Researcher: The target is a cyclic nucleotide-binding protein from the Terrabacteria group, and the site is a mostly helical surface with an adjoining C-terminal loop. The design is a 92-residue minibinder.

Target sequence: MANLDMFHNDPSLRALKAGEVVFSAGDQGDAMYVVVEGSVDIILPDGTVVATVAPGGIFGEMAIVDGRERSATATAKEASKVAPINTRRFTYLVQNTPFFAIEVMRTMAERLRTMDAKGIGPV

Starting binder: DFDEEFDEIFSEAFSKKERKFYKKEFKEGMKDAGFSPSEQKEVLSLVKDVVKSLKNKANKDNDKGFSTALITKFLYAVMTILKLIKKKNKKQ

The two are predicted to dock like this:
Amino acid sequence: MANLDMFHNDPSLRALKAGEVVFSAGDQGDAMYVVVEGSVDIILPDGTVVATVAPGGIFGEMAIVDGRERSATATAKEASKVAPINTRRFTYLVQNTPFFAIEVMRTMAERLRTMDAKGIGPV
Amino acid sequence: DFDEEFDEIFSEAFSKKERKFYKKEFKEGMKDAGFSPSEQKEVLSLVKDVVKSLKNKANKDNDKGFSTALITKFLYAVMTILKLIKKKNKKQ
Repeated sequence: MANLDMFHNDPSLRALKAGEVVFSAGDQGDAMYVVVEGSVDIILPDGTVVATVAPGGIFGEMAIVDGRERSATATAKEASKVAPINTRRFTYLVQNTPFFAIEVMRTMAERLRTMDAKGIGPV
Repeated sequence: DFDEEFDEIFSEAFSKKERKFYKKEFKEGMKDAGFSPSEQKEVLSLVKDVVKSLKNKANKDNDKGFSTALITKFLYAVMTILKLIKKKNKKQ
């Protein structure tokens, strides 16, 4: 999970109401997010929830990594705060913070194992 | 040793030629990104955990093609991140 200390007082924090959509499957996206407070559900087009992202967790990273459209919908499960990380900031963080790069890789591995356990093919 | 661990991890999923390609890309990518030996070990540990999990499921379901596709996607995503780090070293 990402180190919340670097995002706790981030001036770019977004407050989300329960049920508020951060992005939808099929959207073009150039940002990923860190959950600072609350939780965010990652929902496939068929309605399957593949992850509920807790504080310190990240989501939306694959659109930055592979440049493809969003493969899932991200919706606040409860009142939440998230820190947006656009492509430029993502590049800066992975270049200067090896821990952050490894945490992104860890998140990808965890999501892959969850999708495989549910019999969901590669996206 | 990275080469030995890589071969152990992927011997059932990839051909000898494919393993040689991925080993080279990972080894060079992590070195070019400036990862310490500890950080390189962490990345290999993540890769090992992914392969172990998918291999156990594939043996149970007899579906090795599905597992190889997932492993390949993960490897390419990791290599993409490493290339972003490399660009800083060349473009700064």

Modeller: The binder's third and fourth helices cover a hydrophobic patch around target M105, M108 and L112, bordered by charged residues. All structures and outcomes here are computed with a model rather than measured.

Researcher: Binder L54, on helix 3, rests against target D116. What does L54R do?

Modeller: It ranks better and becomes the baseline. The arginine only grazes D116, so any benefit may come from longer-range attraction to that acid.

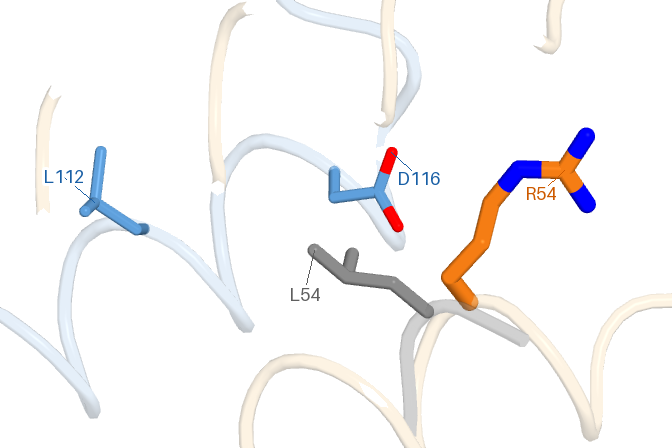
L54R near target L112 and D116, with the old side chain gray, the new one orange and target residues blue. The close-ups each come from a single predicted structure, whose polar contacts are dashed; only those that persist from model to model count as bonds in the text.

Researcher: On helix 4, K73 hydrogen-bonds to the target's V123 backbone and lies near its like-charged R68, while binder L82 touches target M105. How does K73P/L82Y fare?

Modeller: It ranks far worse, with no reliable bound arrangement. Proline may disrupt the helix, or tyrosine may crowd M105; the two effects aren't separated.

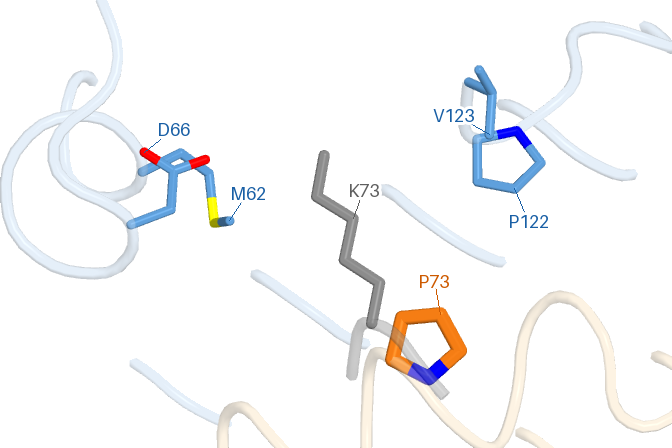
K73P with target M62, D66, P122 and V123.

Researcher: What about I85Q, where helix 4 meets target V94?

Modeller: Computed binding drops sharply, and the binder's placement becomes uncertain. A polar amide probably suits this hydrophobic spot poorly.

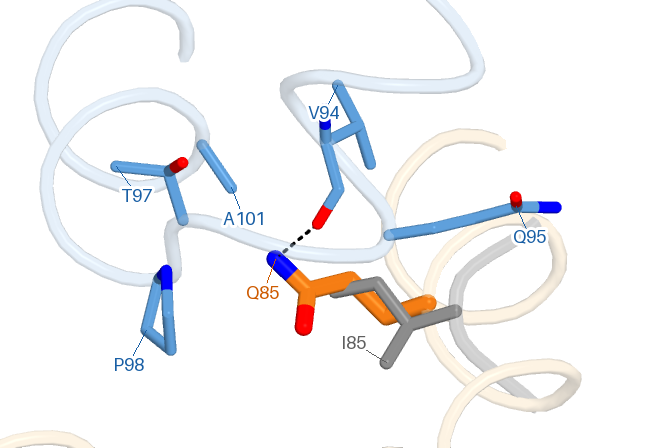
I85Q among target V94, Q95, P98 and A101.

Researcher: E39 on helix 3 contacts target P98 and I102, and F66 on helix 4 contacts target D116 and loop residues I120 to P122. And E39R/F66Y?

Modeller: That variant ranks lower. R39 keeps only P98, and Y66 has no lasting hold on the target. Either loss could be responsible.

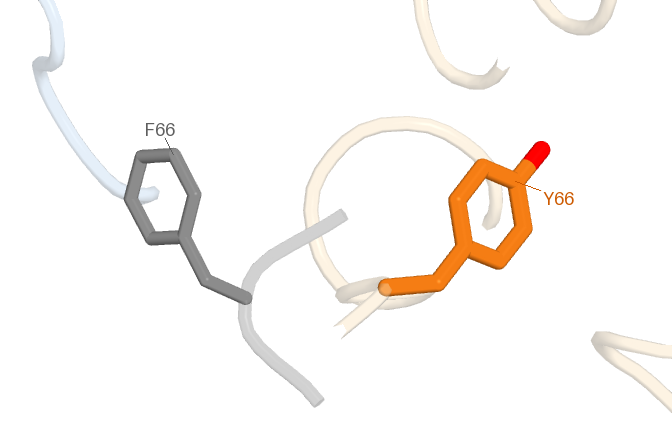
F66Y, with the old binder overlaid on the new pose and no target residue close enough to draw.

Researcher: V43 on helix 3 sits against target M105. What happens with V43T?

Modeller: The modelled interface deteriorates greatly. Threonine merely brushes target I102 and M105, although binder L70 gains contact with target L112. Since threonine is about valine's size, the likely cost is putting a hydroxyl in nonpolar surroundings.

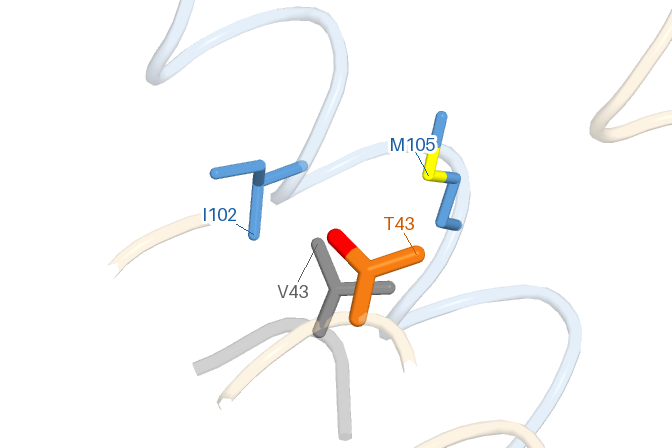
V43T beside target I102 and M105.

Researcher: L84 on helix 4 touches target F90, and its backbone hydrogen-bonds to target Q95. How about L84R?

Modeller: It is predicted to impair binding severely. Arginine keeps both interactions and adds a hydrogen bond to the target's I64 backbone, so the contacts alone don't explain it. Partly burying a charge may cost more than that bond repays.

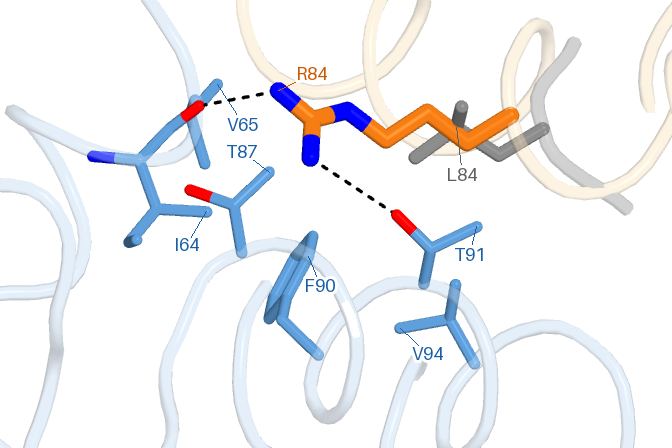
L84R with target I64, V65, F90 and V94.

Researcher: Binder V43 and V78 meet target M105 from helices 3 and 4. What does V43R/V78I give?

Modeller: It ranks far lower, without a dependable pose. Arginine on this hydrophobic patch is the likelier culprit, given V43T, but isoleucine's extra bulk could contribute.

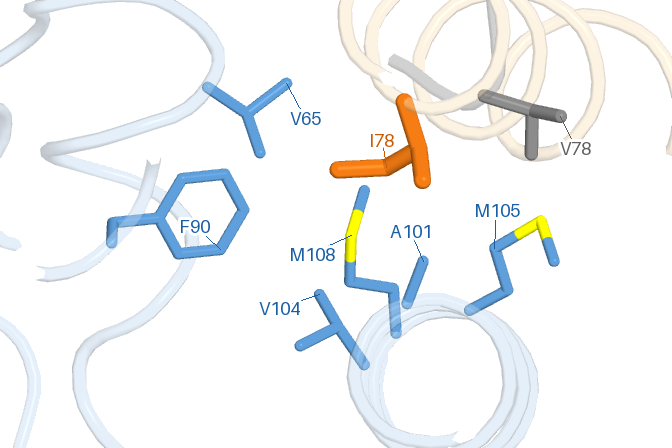
V78I with target V104, M105 and M108.

Researcher: E42 on helix 3 touches target I102 and forms a salt bridge with R106. I81 on helix 4 nestles against target V104, M105 and M108. What of E42Q/I81N?

Modeller: Computed binding goes down steeply, and no trustworthy complex emerges. Glutamine removes the salt bridge's charge, and asparagine brings polarity to a hydrophobic cluster. Either might be enough.

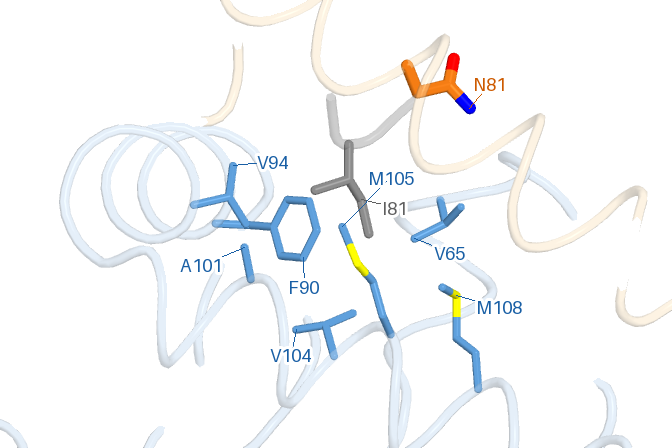
I81N overlaid on the earlier design's pose, with target V65, V104, M105 and M108.

Researcher: E42W/K57Q replaces that same glutamate along with helix 3's K57, which hydrogen-bonds to the target's D116 backbone. How does it rank?

Modeller: Far worse, and the binder cannot be placed with confidence. Both variants lacking E42 suffer, which suggests its salt bridge matters, though neither isolates it.

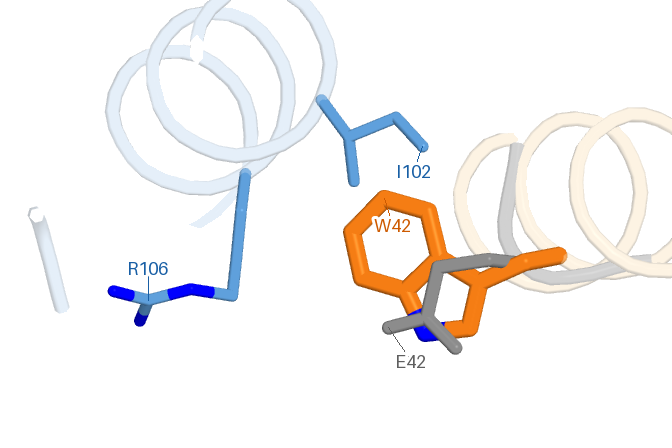
E42W beside target I102 and R106.

Researcher: The baseline still carries only L54R. Its S53, on helix 3, touches target R113. What does S53I do?

Modeller: The modelled interface improves, and S53I is kept. Isoleucine reaches target D116 as well as R113. Binder V43 gains target I102 and binder V50 gains target L112, while binder F35 and L84 lose target M105 and F90, respectively. The larger side chain may fill space and slightly reseat the helix.

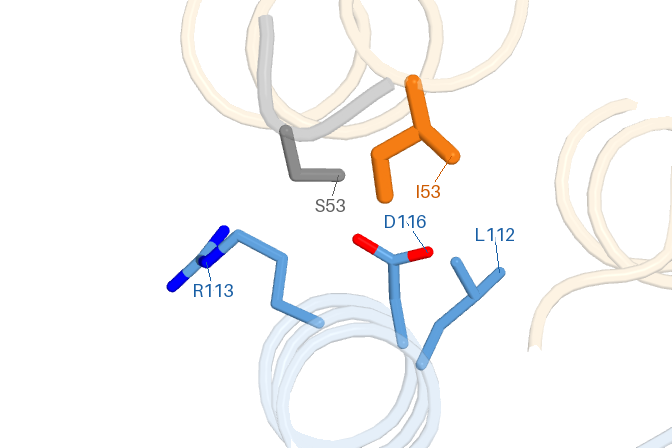
S53I with target L112, R113 and D116, the old binder overlaid on the new pose.

Researcher: F10 on helix 1 has no stable contact with the target. And F10L?

Modeller: The ranking is about the same, so the baseline stays. Leucine also stays off the target, and the packing shifts around target I102 and M105 seem to have little net effect.

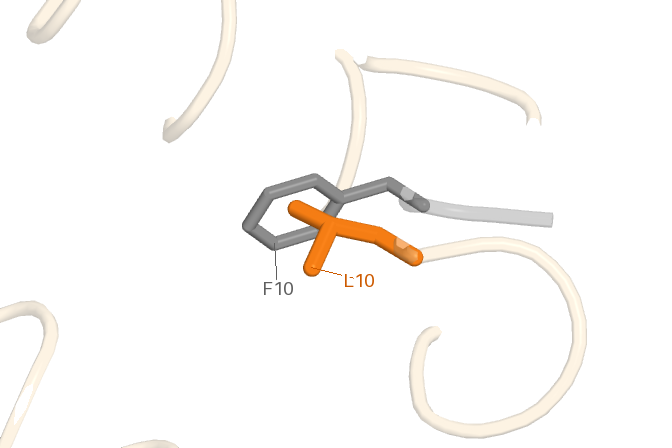
F10L, with no target residue near enough to show.

Researcher: Back at binder I85, against target V94, what about I85M?

Modeller: Computed binding is essentially unchanged, and it isn't kept. Methionine adds target P98 and A101, and binder L84 regains target F90. However, binder V43 loses target I102, and binder K88 loses its hydrogen bond to target N96. The gains and losses may cancel.

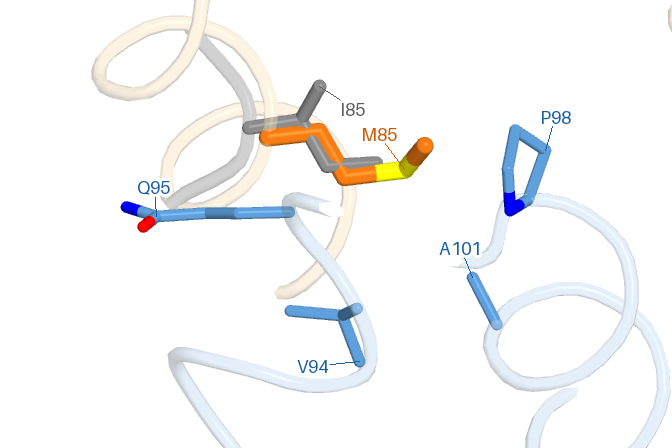
I85M with target V94, Q95, P98 and A101.

Researcher: K60 lies in a binder loop, making no consistent target contact. What comes of K60R?

Modeller: It ranks about level and is left out. Arginine just skims target D116, probably too lightly to matter.

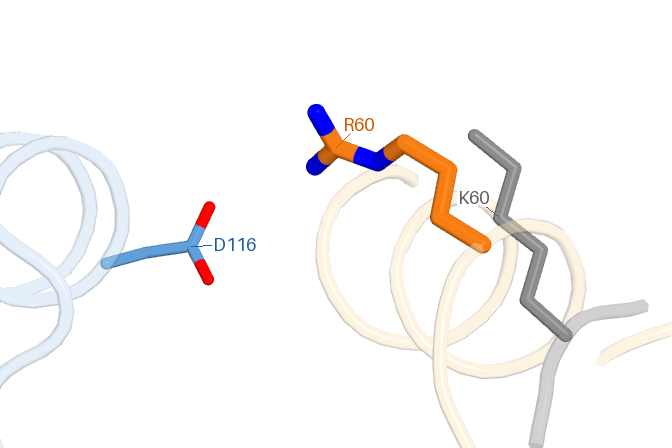
K60R near target D116.

Researcher: Binder F66 now lightly touches target M115, D116 and I120 to P122, while binder I85 still meets target V94. How does F66M/I85V do?

Modeller: It ranks worse. M66 settles against target I120 and G121, V85 retains V94, and binder I81 and L84 gain target M108 and F90, respectively. These contacts don't account for the decline, and neither substitution can be singled out.

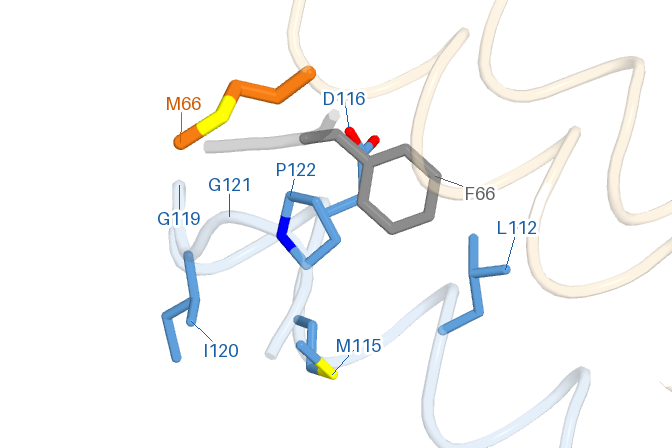
F66M with target M115, D116, I120, G121 and P122.

Researcher: D63N/I85A pairs a binder loop residue that has no regular target contact with that same neighbour of target V94. What is the result?

Modeller: Computed binding goes up, and both substitutions join the baseline. N63 stays clear of the target, and A85 still meets V94. Binder I81 and L84 gain target M108 and F90. Binder K87 now hydrogen-bonds to the target's Q95 backbone, while binder K88 lets go of target Q95 and N96. Alanine may let the helix settle closer, but removing the loop's negative charge could also help.

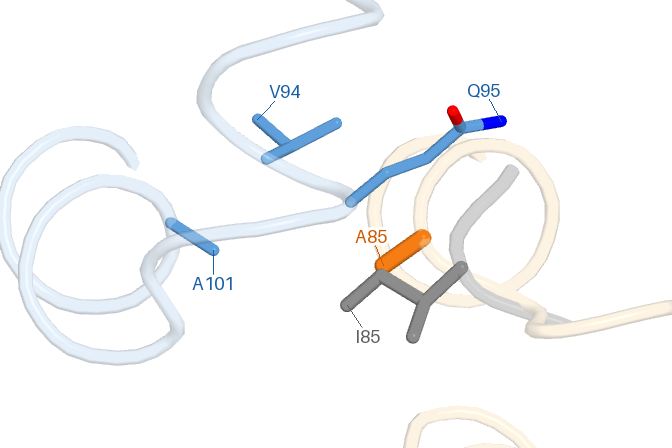
I85A beside target V94, Q95 and A101.

Researcher: Binder F66 now lies along target G119 to P122, and F74, also on helix 4, covers target M108, A109 and L112. What about F66A/F74Y?

Modeller: The pair is predicted to improve binding and is carried forward. Y74 keeps those contacts, adds target M105 and hydrogen-bonds to its backbone. A66 only grazes target G121 and P122, while binder L70 gains G121. The tyrosine hydroxyl plausibly helps because it finds a partner, though alanine may also give the target's loop room.

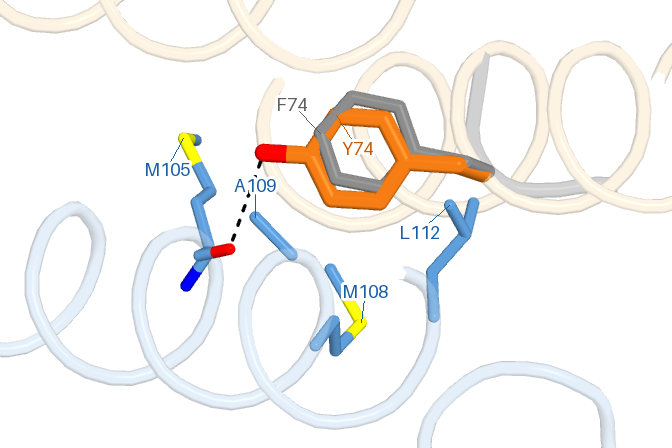
F74Y with target M105, M108, A109 and L112.

Researcher: Binder L84 again touches target F90 and bonds through its backbone to target Q95. What does L84I do?

Modeller: The modelled interface holds about steady, so leucine stays. Isoleucine preserves both interactions and adds target T91 and V94. Either nonpolar side chain seems to serve here.

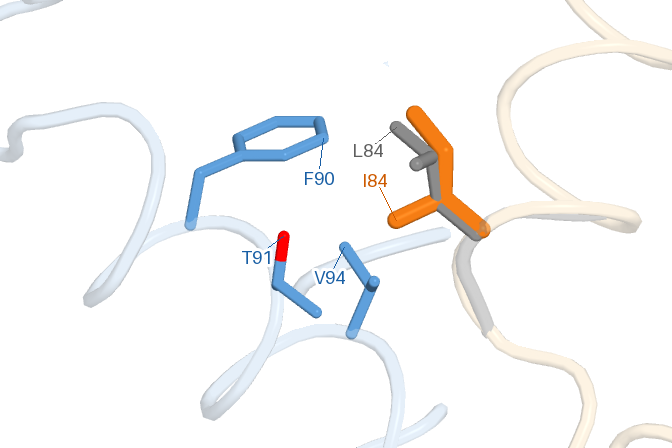
L84I with target F90, T91 and V94.

Researcher: Which design is best overall?

Modeller: The one carrying S53I/L54R/D63N/F66A/F74Y/I85A. It ranks far higher than the start, and its interface is confidently predicted.

Final binder: DFDEEFDEIFSEAFSKKERKFYKKEFKEGMKDAGFSPSEQKEVLSLVKDVVKIRKNKANKDNNKGASTALITKYLYAVMTILKLAKKKNKKQ

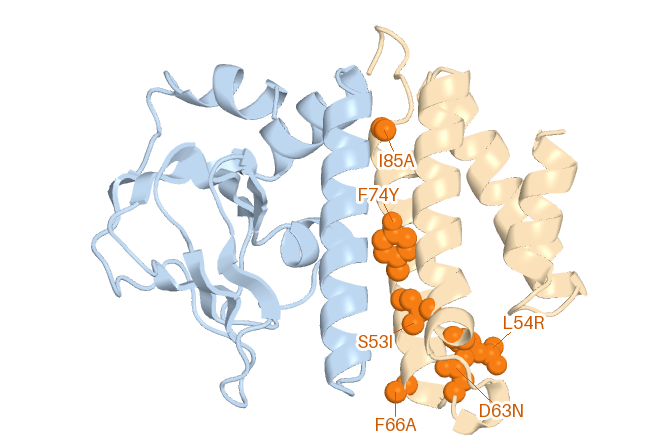
The whole final complex, with the target pale blue, the binder pale orange and side chains that differ from the start as orange spheres.

Researcher: What does this target want from a binder?

Modeller: The predictions favor a hydrophobic face built from two helices. Binder V43, L46, V50, L70, V78 and I81 cover the target helix running through I102, M105, M108 and L112. Within that face, binder Y74 offers both an aromatic ring and a hydrogen bond to the target's backbone, though its gain comes paired with a small alanine at binder position 66.

At the charged rim, they favor isoleucine at binder 53 against target R113 and D116, and positive residues at binder 54 and 57 near D116, where K57 forms a salt bridge. An acid at binder 42, facing target R106, is probably worth keeping. Near target F90 and V94, binder 84 takes leucine or isoleucine, and binder 85 appears to want a nonpolar residue, with alanine large enough.

They disfavor threonine at binder 43, arginine at 84 and glutamine at 85, and, less certainly, asparagine at 81 or proline within helix 4. Extra contacts alone don't ensure better predicted binding. The favored pattern keeps the central face nonpolar, admits a polar group where it has a partner, and leaves charges at the rim.